An antibody Fv against a putative nucleotidyltransferase from Bacteroidota

The surface that the antibody covered on this putative Bacteroidota nucleotidyltransferase had a helical face rich in aromatic side chains, a neighbouring stretch of strand bearing aspartates, and a polar loop leading into another helix. The structures and binding outcomes described here were all computed, and none came from an assay.

Target sequence: MEIINIHTKTLERLCQKYSVKRMYVFGSVTTPLFTQESDLDFLIDFDDKLDFATYANNFFLLQEELSNLFHRKIDLITEKSLRNPYLIESINASKKMIYGSE

Starting Fv: VH: QVHLEESGGGLVKPGGSLRLSCVASGFTFSSYAMSWIRQAPGKGLEWLSYINPDGDHISNADSMKGRFTISRDNARSSLYLQVHSLRVEDTAVYYCARINFTKSKNSDYFDHWGQGTLVTVSS VL: QSALTQPPSASGTPGQRVTISCSGSSSNILLYSVHWYQQLPGTAPKLLIYSNNNRASGVPDRFSGSRSGTSASLAISGLRSEDEADYYCAAFDFLLNGHVFGTGTKVTVL

Folding the sequences together gives this model.
Amino acid sequence: MEIINIHTKTLERLCQKYSVKRMYVFGSVTTPLFTQESDLDFLIDFDDKLDFATYANNFFLLQEELSNLFHRKIDLITEKSLRNPYLIESINASKKMIYGSE
Amino acid sequence: QVHLEESGGGLVKPGGSLRLSCVASGFTFSSYAMSWIRQAPGKGLEWLSYINPDGDHISNADSMKGRFTISRDNARSSLYLQVHSLRVEDTAVYYCARINFTKSKNSDYFDHWGQGTLVTVSS
Amino acid sequence: QSALTQPPSASGTPGQRVTISCSGSSSNILLYSVHWYQQLPGTAPKLLIYSNNNRASGVPDRFSGSRSGTSASLAISGLRSEDEADYYCAAFDFLLNGHVFGTGTKVTVL
């Protein structure tokens, strides 16, 4: 979690820039198993008003900016795209909100 | 060992109907989502329909709308596809497939396939 | 219904490396993982690669997959005659609310 906390202000700015309503981290970054070689897993929900073209563009650009910020592989997932019940269970067991509110 | 066996294909005239079946064995059928996928002769694969483990959530390809109905009977470990108003372009091998998920990825995939059953629509 | 675009064919001699591209869109490959299926002549499709880069059980390590942006790639290193088959990529599509397959690539071993 320290790698996330270092970048709190930048992450807030990115969320505002790309119309992200909520952002979570999940997976290894929330555990002692996290290493310098671990991927970073993000769950986001965009503003409900976005059309798909803006949604997809913002998804692509945000993924690129997160990769540049953290210098590692980023797995970015949106709440609206979730279909996998095992992934949903895993996310709910470990997720920590880092931007936004319920 | 996971096994899927389709049946119910055959020759049918345009406008006709068939009921395709897929009998599952070697796994707990009621724990898995299932799909039908078809392949016209010499052509590629086309996803047709999805049904979740409980049978209460169904998704269909647009090409299927109003003509094809997926269902399941978990007590018999069986998947069905009811096909109506058949056209010549519906001529294909129809596969049933088991859906699996990767725990860490937002995706689902067809981890086991049956041998297929041939539907020929011809006047 | 949209399909993922693949080259219609690819070929190599035994021992060579062959790659197969899979071109999608922002509604599918950008958002969802890519899977690959092998169809040997006269047989049903079989899972080859799932979730971008994981080999199915029994698939040799000379098969590998990758995904970047809206595209994916399957590589076959050390090509063998038994690799002669049709190969299909697949992904879920957010707008269609369903699965899409690639157009298929026939691999020929010369």

Numbering runs sequentially along each chain. Antibody residues carry a VH or VL label, and unlabelled residues belong to the target. Initially, CDR-L1 lay against the aromatic face around F52 and F59, while CDR-H3 reached from D75 to R83 and Y86. Each variant was compared with the parent sequence, the best design up to that point.

The first variant combined VH S104T, VH D108E and VL L31F, and was predicted to strengthen binding. In CDR-L1, VL F31 kept the leucine's contacts with F52, Y55 and F59 and added A56 and T78, suggesting that a broad ring filled this hydrophobic patch better. In CDR-H3, VH T104 rested against F26, whereas the serine had only grazed L87. The longer VH E108 preserved the salt bridge to R83 and added a hydrogen bond to N84. Any of these could have contributed, and all were carried forward.

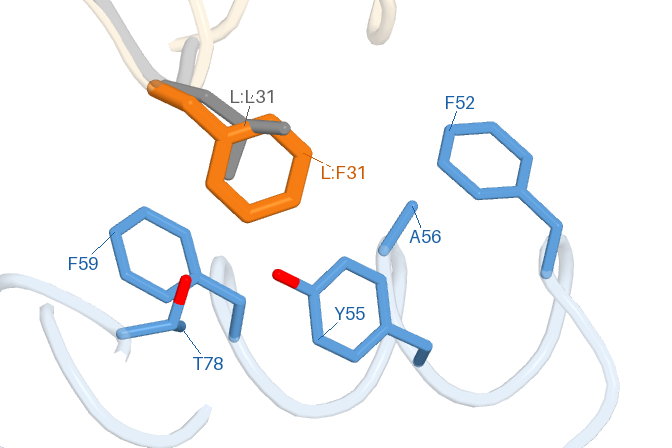
VL L31F beside target F52, Y55, A56, F59 and T78, with the old side chain gray, the new one orange and target residues blue. Each close-up shows one of several predicted models, with close polar atoms joined by dashes; the text counts only contacts that most of the models share.

With VL N53S and VL F94L, the modelled interaction was essentially unchanged. VL position 53, in CDR-L2, lost its faint contact with K73, and position 94, in CDR-L3, exchanged F52 for Y55. New backbone hydrogen bonds from CDR-H3 to N84 may have offset its lost contacts with F26, D75 and S90. The parent sequence was kept.

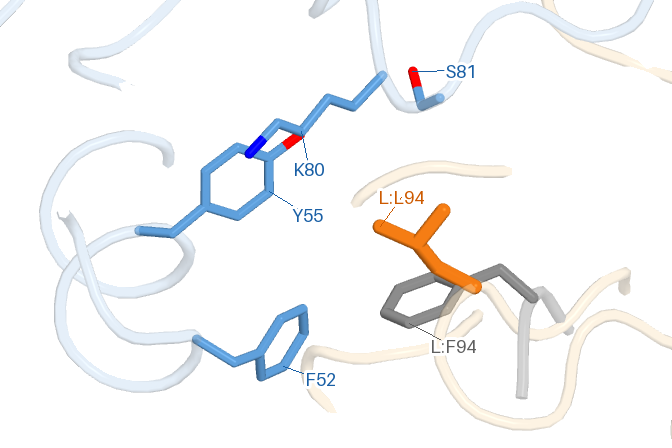
VL F94L with target F52, Y55, K80 and S81.

A variant carrying VH K103P, VL L30A and VL Y32F was much less likely to bind, by the model. It could not be placed reliably, so only the old contacts offered clues. The VH K103 backbone had hydrogen-bonded to S90, an arrangement that proline could disturb. Alanine shortened VL L30, which had covered A56, F59 and F60, and phenylalanine lacked the hydroxyl with which VL Y32 could bond to the S81 backbone.

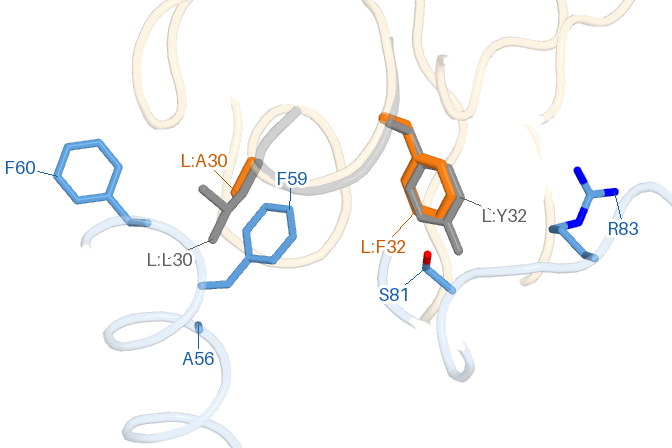
VL Y32F and VL L30A laid onto the parent's pose, near target A56, F59, F60, S81 and R83.

VH K105R, VH E108H and VL F94W together were predicted to weaken binding greatly, and no dependable complex emerged. Histidine removed the negative charge that had paired with R83. The other mutations put bulkier groups where VH K105 had met D75 and VL F94 had met F52, so crowding was also possible.

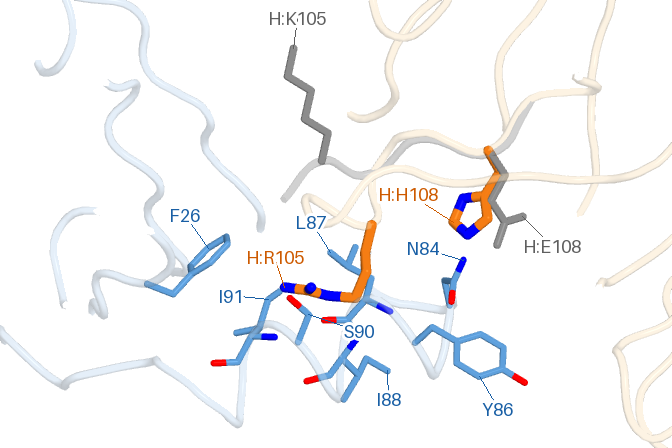
VH K105R and VH E108H laid onto the parent's pose, with target F26, N84, Y86, L87 and S90 among the residues drawn.

The modelled interaction got weaker with VH K103R, VL F31M, VL F92Y and VL F94E. VL M31 retained Y55, A56 and F59 but lost F52 and T78. VL E94 also left F52, although it hydrogen-bonded to Y55. VH R103 lacked the earlier backbone bond to S90, while VL Y92 stayed against R83. Withdrawing aromatic rings from F52 was a plausible cost, even though VL S27 and VL L95 moved into contact with it.

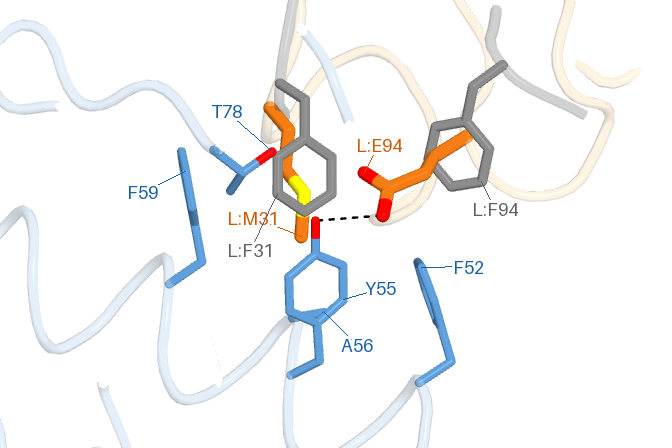
VL F31M and VL F94E with target F52, Y55, A56, F59 and T78.

Introducing VL L30R, VL F31Y, VL Y32F and VL F94Y sharply weakened predicted binding and left the antibody's position uncertain. A charge and new hydroxyls now occupied positions that had faced F52, F59 and F60, and polar groups are costly to bury without partners. The hydroxyl of VL Y32, which had a partner in S81, was meanwhile removed.

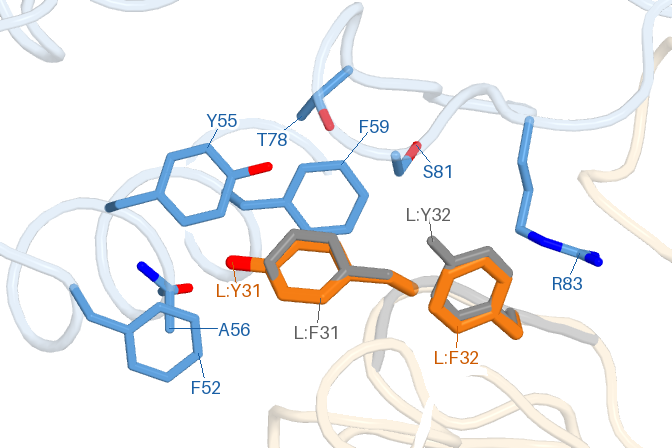
VL F31Y and VL Y32F laid onto the parent's pose, near target F52, Y55, A56, F59, T78, S81 and R83.

The pair VH F101L and VL Y32T also made the antibody far less likely to bind, by the model, with no trustworthy placement. VH F101 had lain against Y86, and VL Y32 against S81. Leucine lacks a flat aromatic face, and threonine was probably too short to put its hydroxyl where the tyrosine's had been.

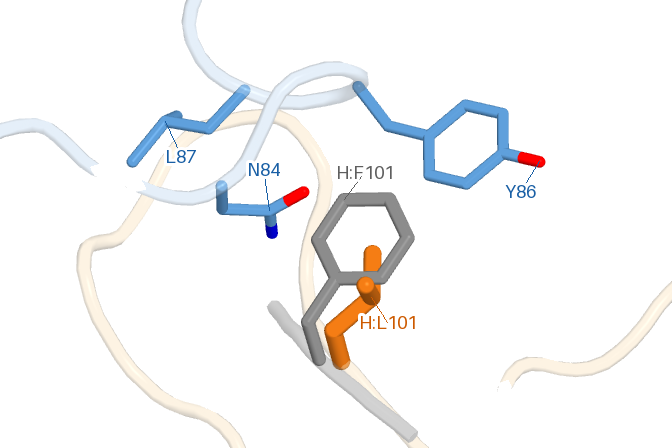
VH F101L with target N84, Y86 and L87.

For VH P53A, VH F101L, VH T102N and VL F31Y, the prediction was weaker binding. The antibody adopted a different pose, in which the mutated VH positions lost their hold, firm or faint, on Y86 and L87. VL Y31 left the aromatic face for F34 and T35 and made a backbone hydrogen bond to R72. Because the whole Fv had moved, these contacts said little about the individual side chains.

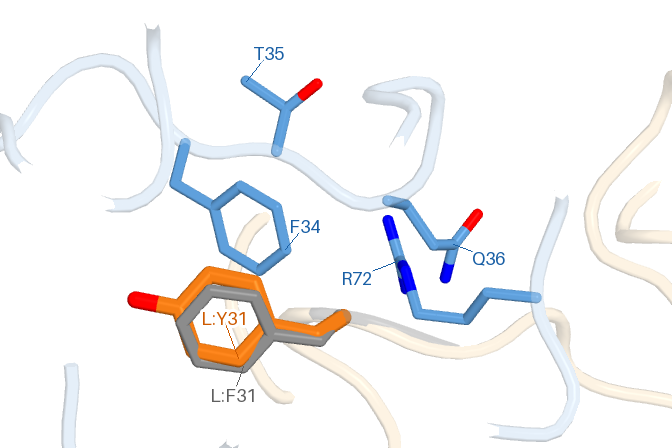
VL F31Y with the old binder laid onto the new pose, near target F34, T35, Q36 and R72.

Combining VL N53S with VL N97D made the modelled interaction stronger, and this variant became the parent sequence. VL S53 hydrogen-bonded to K73, which the asparagine had only brushed. VL position 97, in CDR-L3, had no persistent target contact before or after, although its new charge might have acted at a distance. The same serine had formed no such bond alongside VL F94L, so its contribution seemed to depend on context.

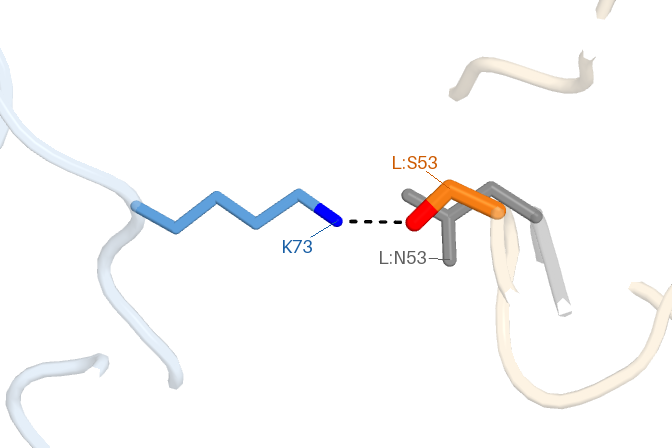
VL N53S with target K73.

VH T104I, VL S26K and VL S53Y were predicted to weaken binding severely. VH I104 kept F26 but lost the contact with D41 that threonine made in this parent, perhaps because a wholly nonpolar group suited the aspartate poorly. Yet VL K26 added A56 to its F52 contact, and VL Y53 traded the hydrogen bond to K73 for bonds to D39 and D75. The contacts did not explain so large a decline.

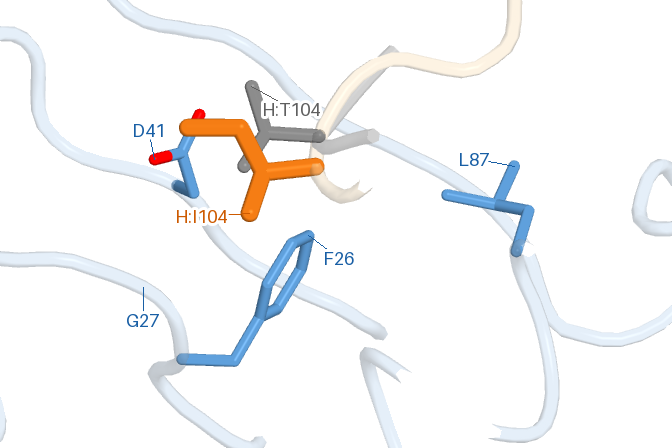
VH T104I with target F26, G27, D41 and L87.

With VH F101L, VH E108T, VL F31Y and VL F92N, binding became much less likely, by the model, and no convincing arrangement was found. R83 stood to lose both its salt bridge to VH E108 and the VL F92 ring, a good partner for arginine's flat, charged group. The phenylalanines facing Y86 and the aromatic face changed too, so no single cause could be assigned.

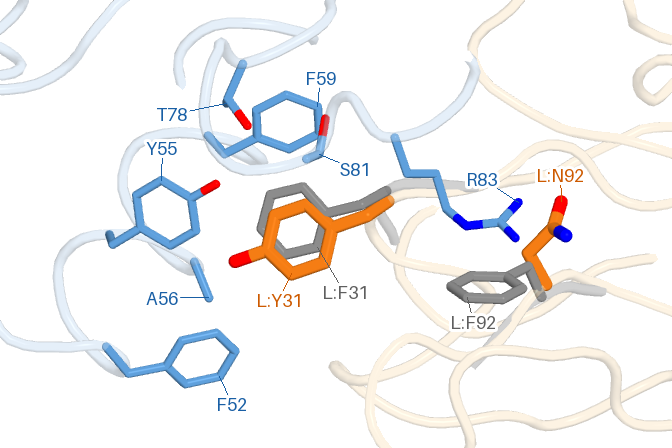
VL F31Y and VL F92N laid onto the parent's pose, with target F52, Y55, F59, S81 and R83 among the residues drawn.

The set VH S31K, VH A33D, VH T102H and VL H99Y was predicted to strengthen binding and was carried forward. Its direct contacts were marginal. VH K31, in CDR-H1, newly grazed Y86, and VL Y99, in CDR-L3, grazed R83. VH H102 skimmed L87 as threonine had, and VH D33 made no lasting contact. However, the unmutated VH Y50 in CDR-H2 gained a hydrogen bond to R83, while VH T104 lost D41. The benefit may have come indirectly, through adjustment of the loops around R83.

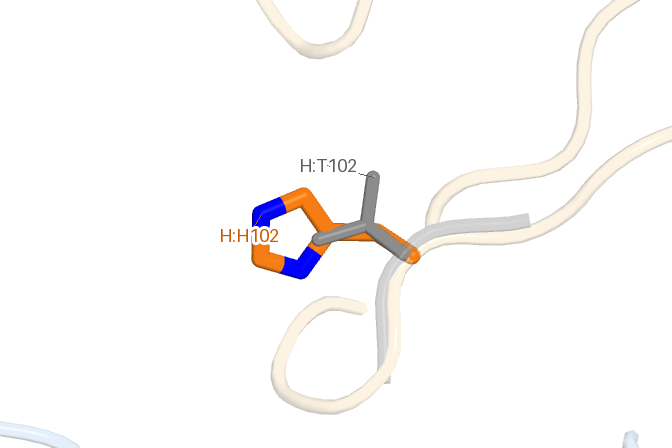
VH T102H, with no target residue close enough to be drawn.

The modelled interaction grew weaker when VH F101L was paired with VL S26F. VH L101 still touched Y86 but no longer N84, and CDR-H3 also lost the VH T104 contact with F26 and the VH E108 hydrogen bond to N84. These losses apparently outweighed the reach of VL F26 to A56, a backbone bond from VH H102 to N84, and a salt bridge from VL D97 to R83.

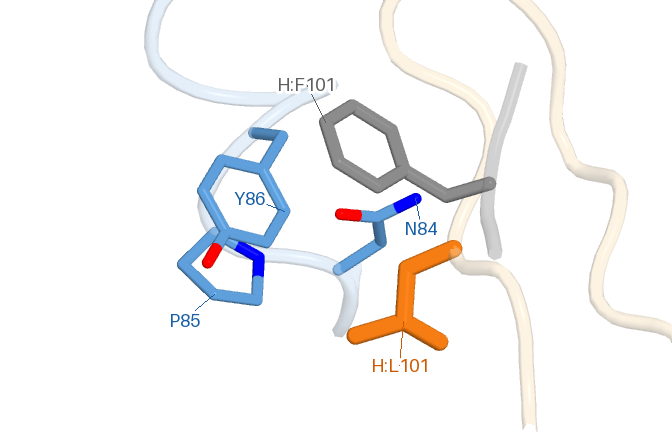
VH F101L with target N84, P85 and Y86.

A large drop in predicted binding followed VH T104G and VL F92P. VH G104 gave up F26 and only skimmed L87, and the neighbouring VH K103 and VH K105 lost S90 and D75, suggesting that glycine had loosened the loop. VL P92 remained against R83, and VH E108 and VL Y32 settled against it too, but the hydrogen bond from VH Y50 disappeared.

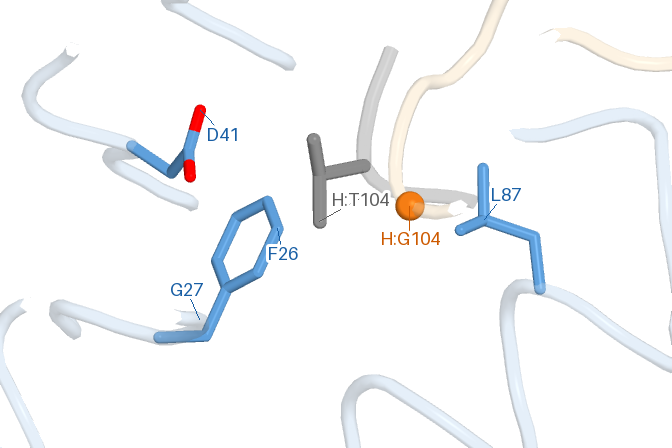
VH T104G with target F26, G27, D41 and L87.

VH H102S, VH T104S, VL A56P and VL F94L left the antibody less likely to bind, by the model. Without threonine's methyl group, VH S104 only brushed F26 and its surroundings, and VH K105 lost the salt bridge to D39 present in this parent. VL L94 and VL F31 both fell away from F52. Contacts changed little at VH position 102 and remained absent at VL position 56, so the losses at F26, D39 and F52 offered the likelier explanation.

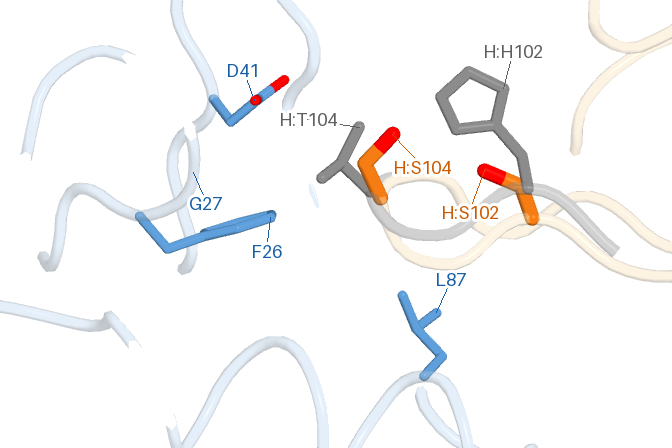
VH T104S and VH H102S with target F26, G27, D41 and L87.

The best design overall carried VH S31K, VH A33D, VH T102H, VH S104T and VH D108E, together with VL L31F, VL N53S, VL N97D and VL H99Y. It was predicted to bind far more strongly than the starting Fv, with a confidently modelled interface.

Final Fv: VH: QVHLEESGGGLVKPGGSLRLSCVASGFTFSKYDMSWIRQAPGKGLEWLSYINPDGDHISNADSMKGRFTISRDNARSSLYLQVHSLRVEDTAVYYCARINFHKTKNSEYFDHWGQGTLVTVSS VL: QSALTQPPSASGTPGQRVTISCSGSSSNILFYSVHWYQQLPGTAPKLLIYSNSNRASGVPDRFSGSRSGTSASLAISGLRSEDEADYYCAAFDFLLDGYVFGTGTKVTVL

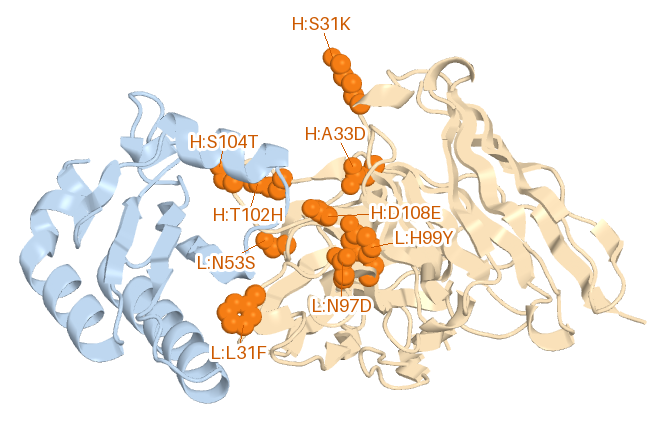
The final complex, with the target pale blue, the binder pale orange and side chains that differ from the start as orange spheres.

No mutation was tried alone, so the preferences of this target were inferred from combinations. On the face formed by F52, Y55, A56, F59 and F60, the predictions favored nonpolar cover from VL L30, VL F31 and, less strictly, VL F94. Along the polar loop they favored VL Y32 bonding to the S81 backbone, VH N106 bonding to S81, and VH F101 against N84 and Y86. R83 was best served by the acidic VH E108, the VL F92 ring and the VH Y50 hydroxyl. Near the strands, the preferred arrangement put the small, branched VH T104 against F26, the positive VH K105 by D39 and D75, and the small, polar VL S53 at K73.

The predictions argued against adding charges or hydroxyls at VL positions 30 and 31, removing the VL Y32 hydroxyl or the VH E108 charge, shrinking VH F101 to leucine, and placing proline or glycine in the contacting stretch of CDR-H3. Extra contacts at the margins did not make up for disturbing these central positions.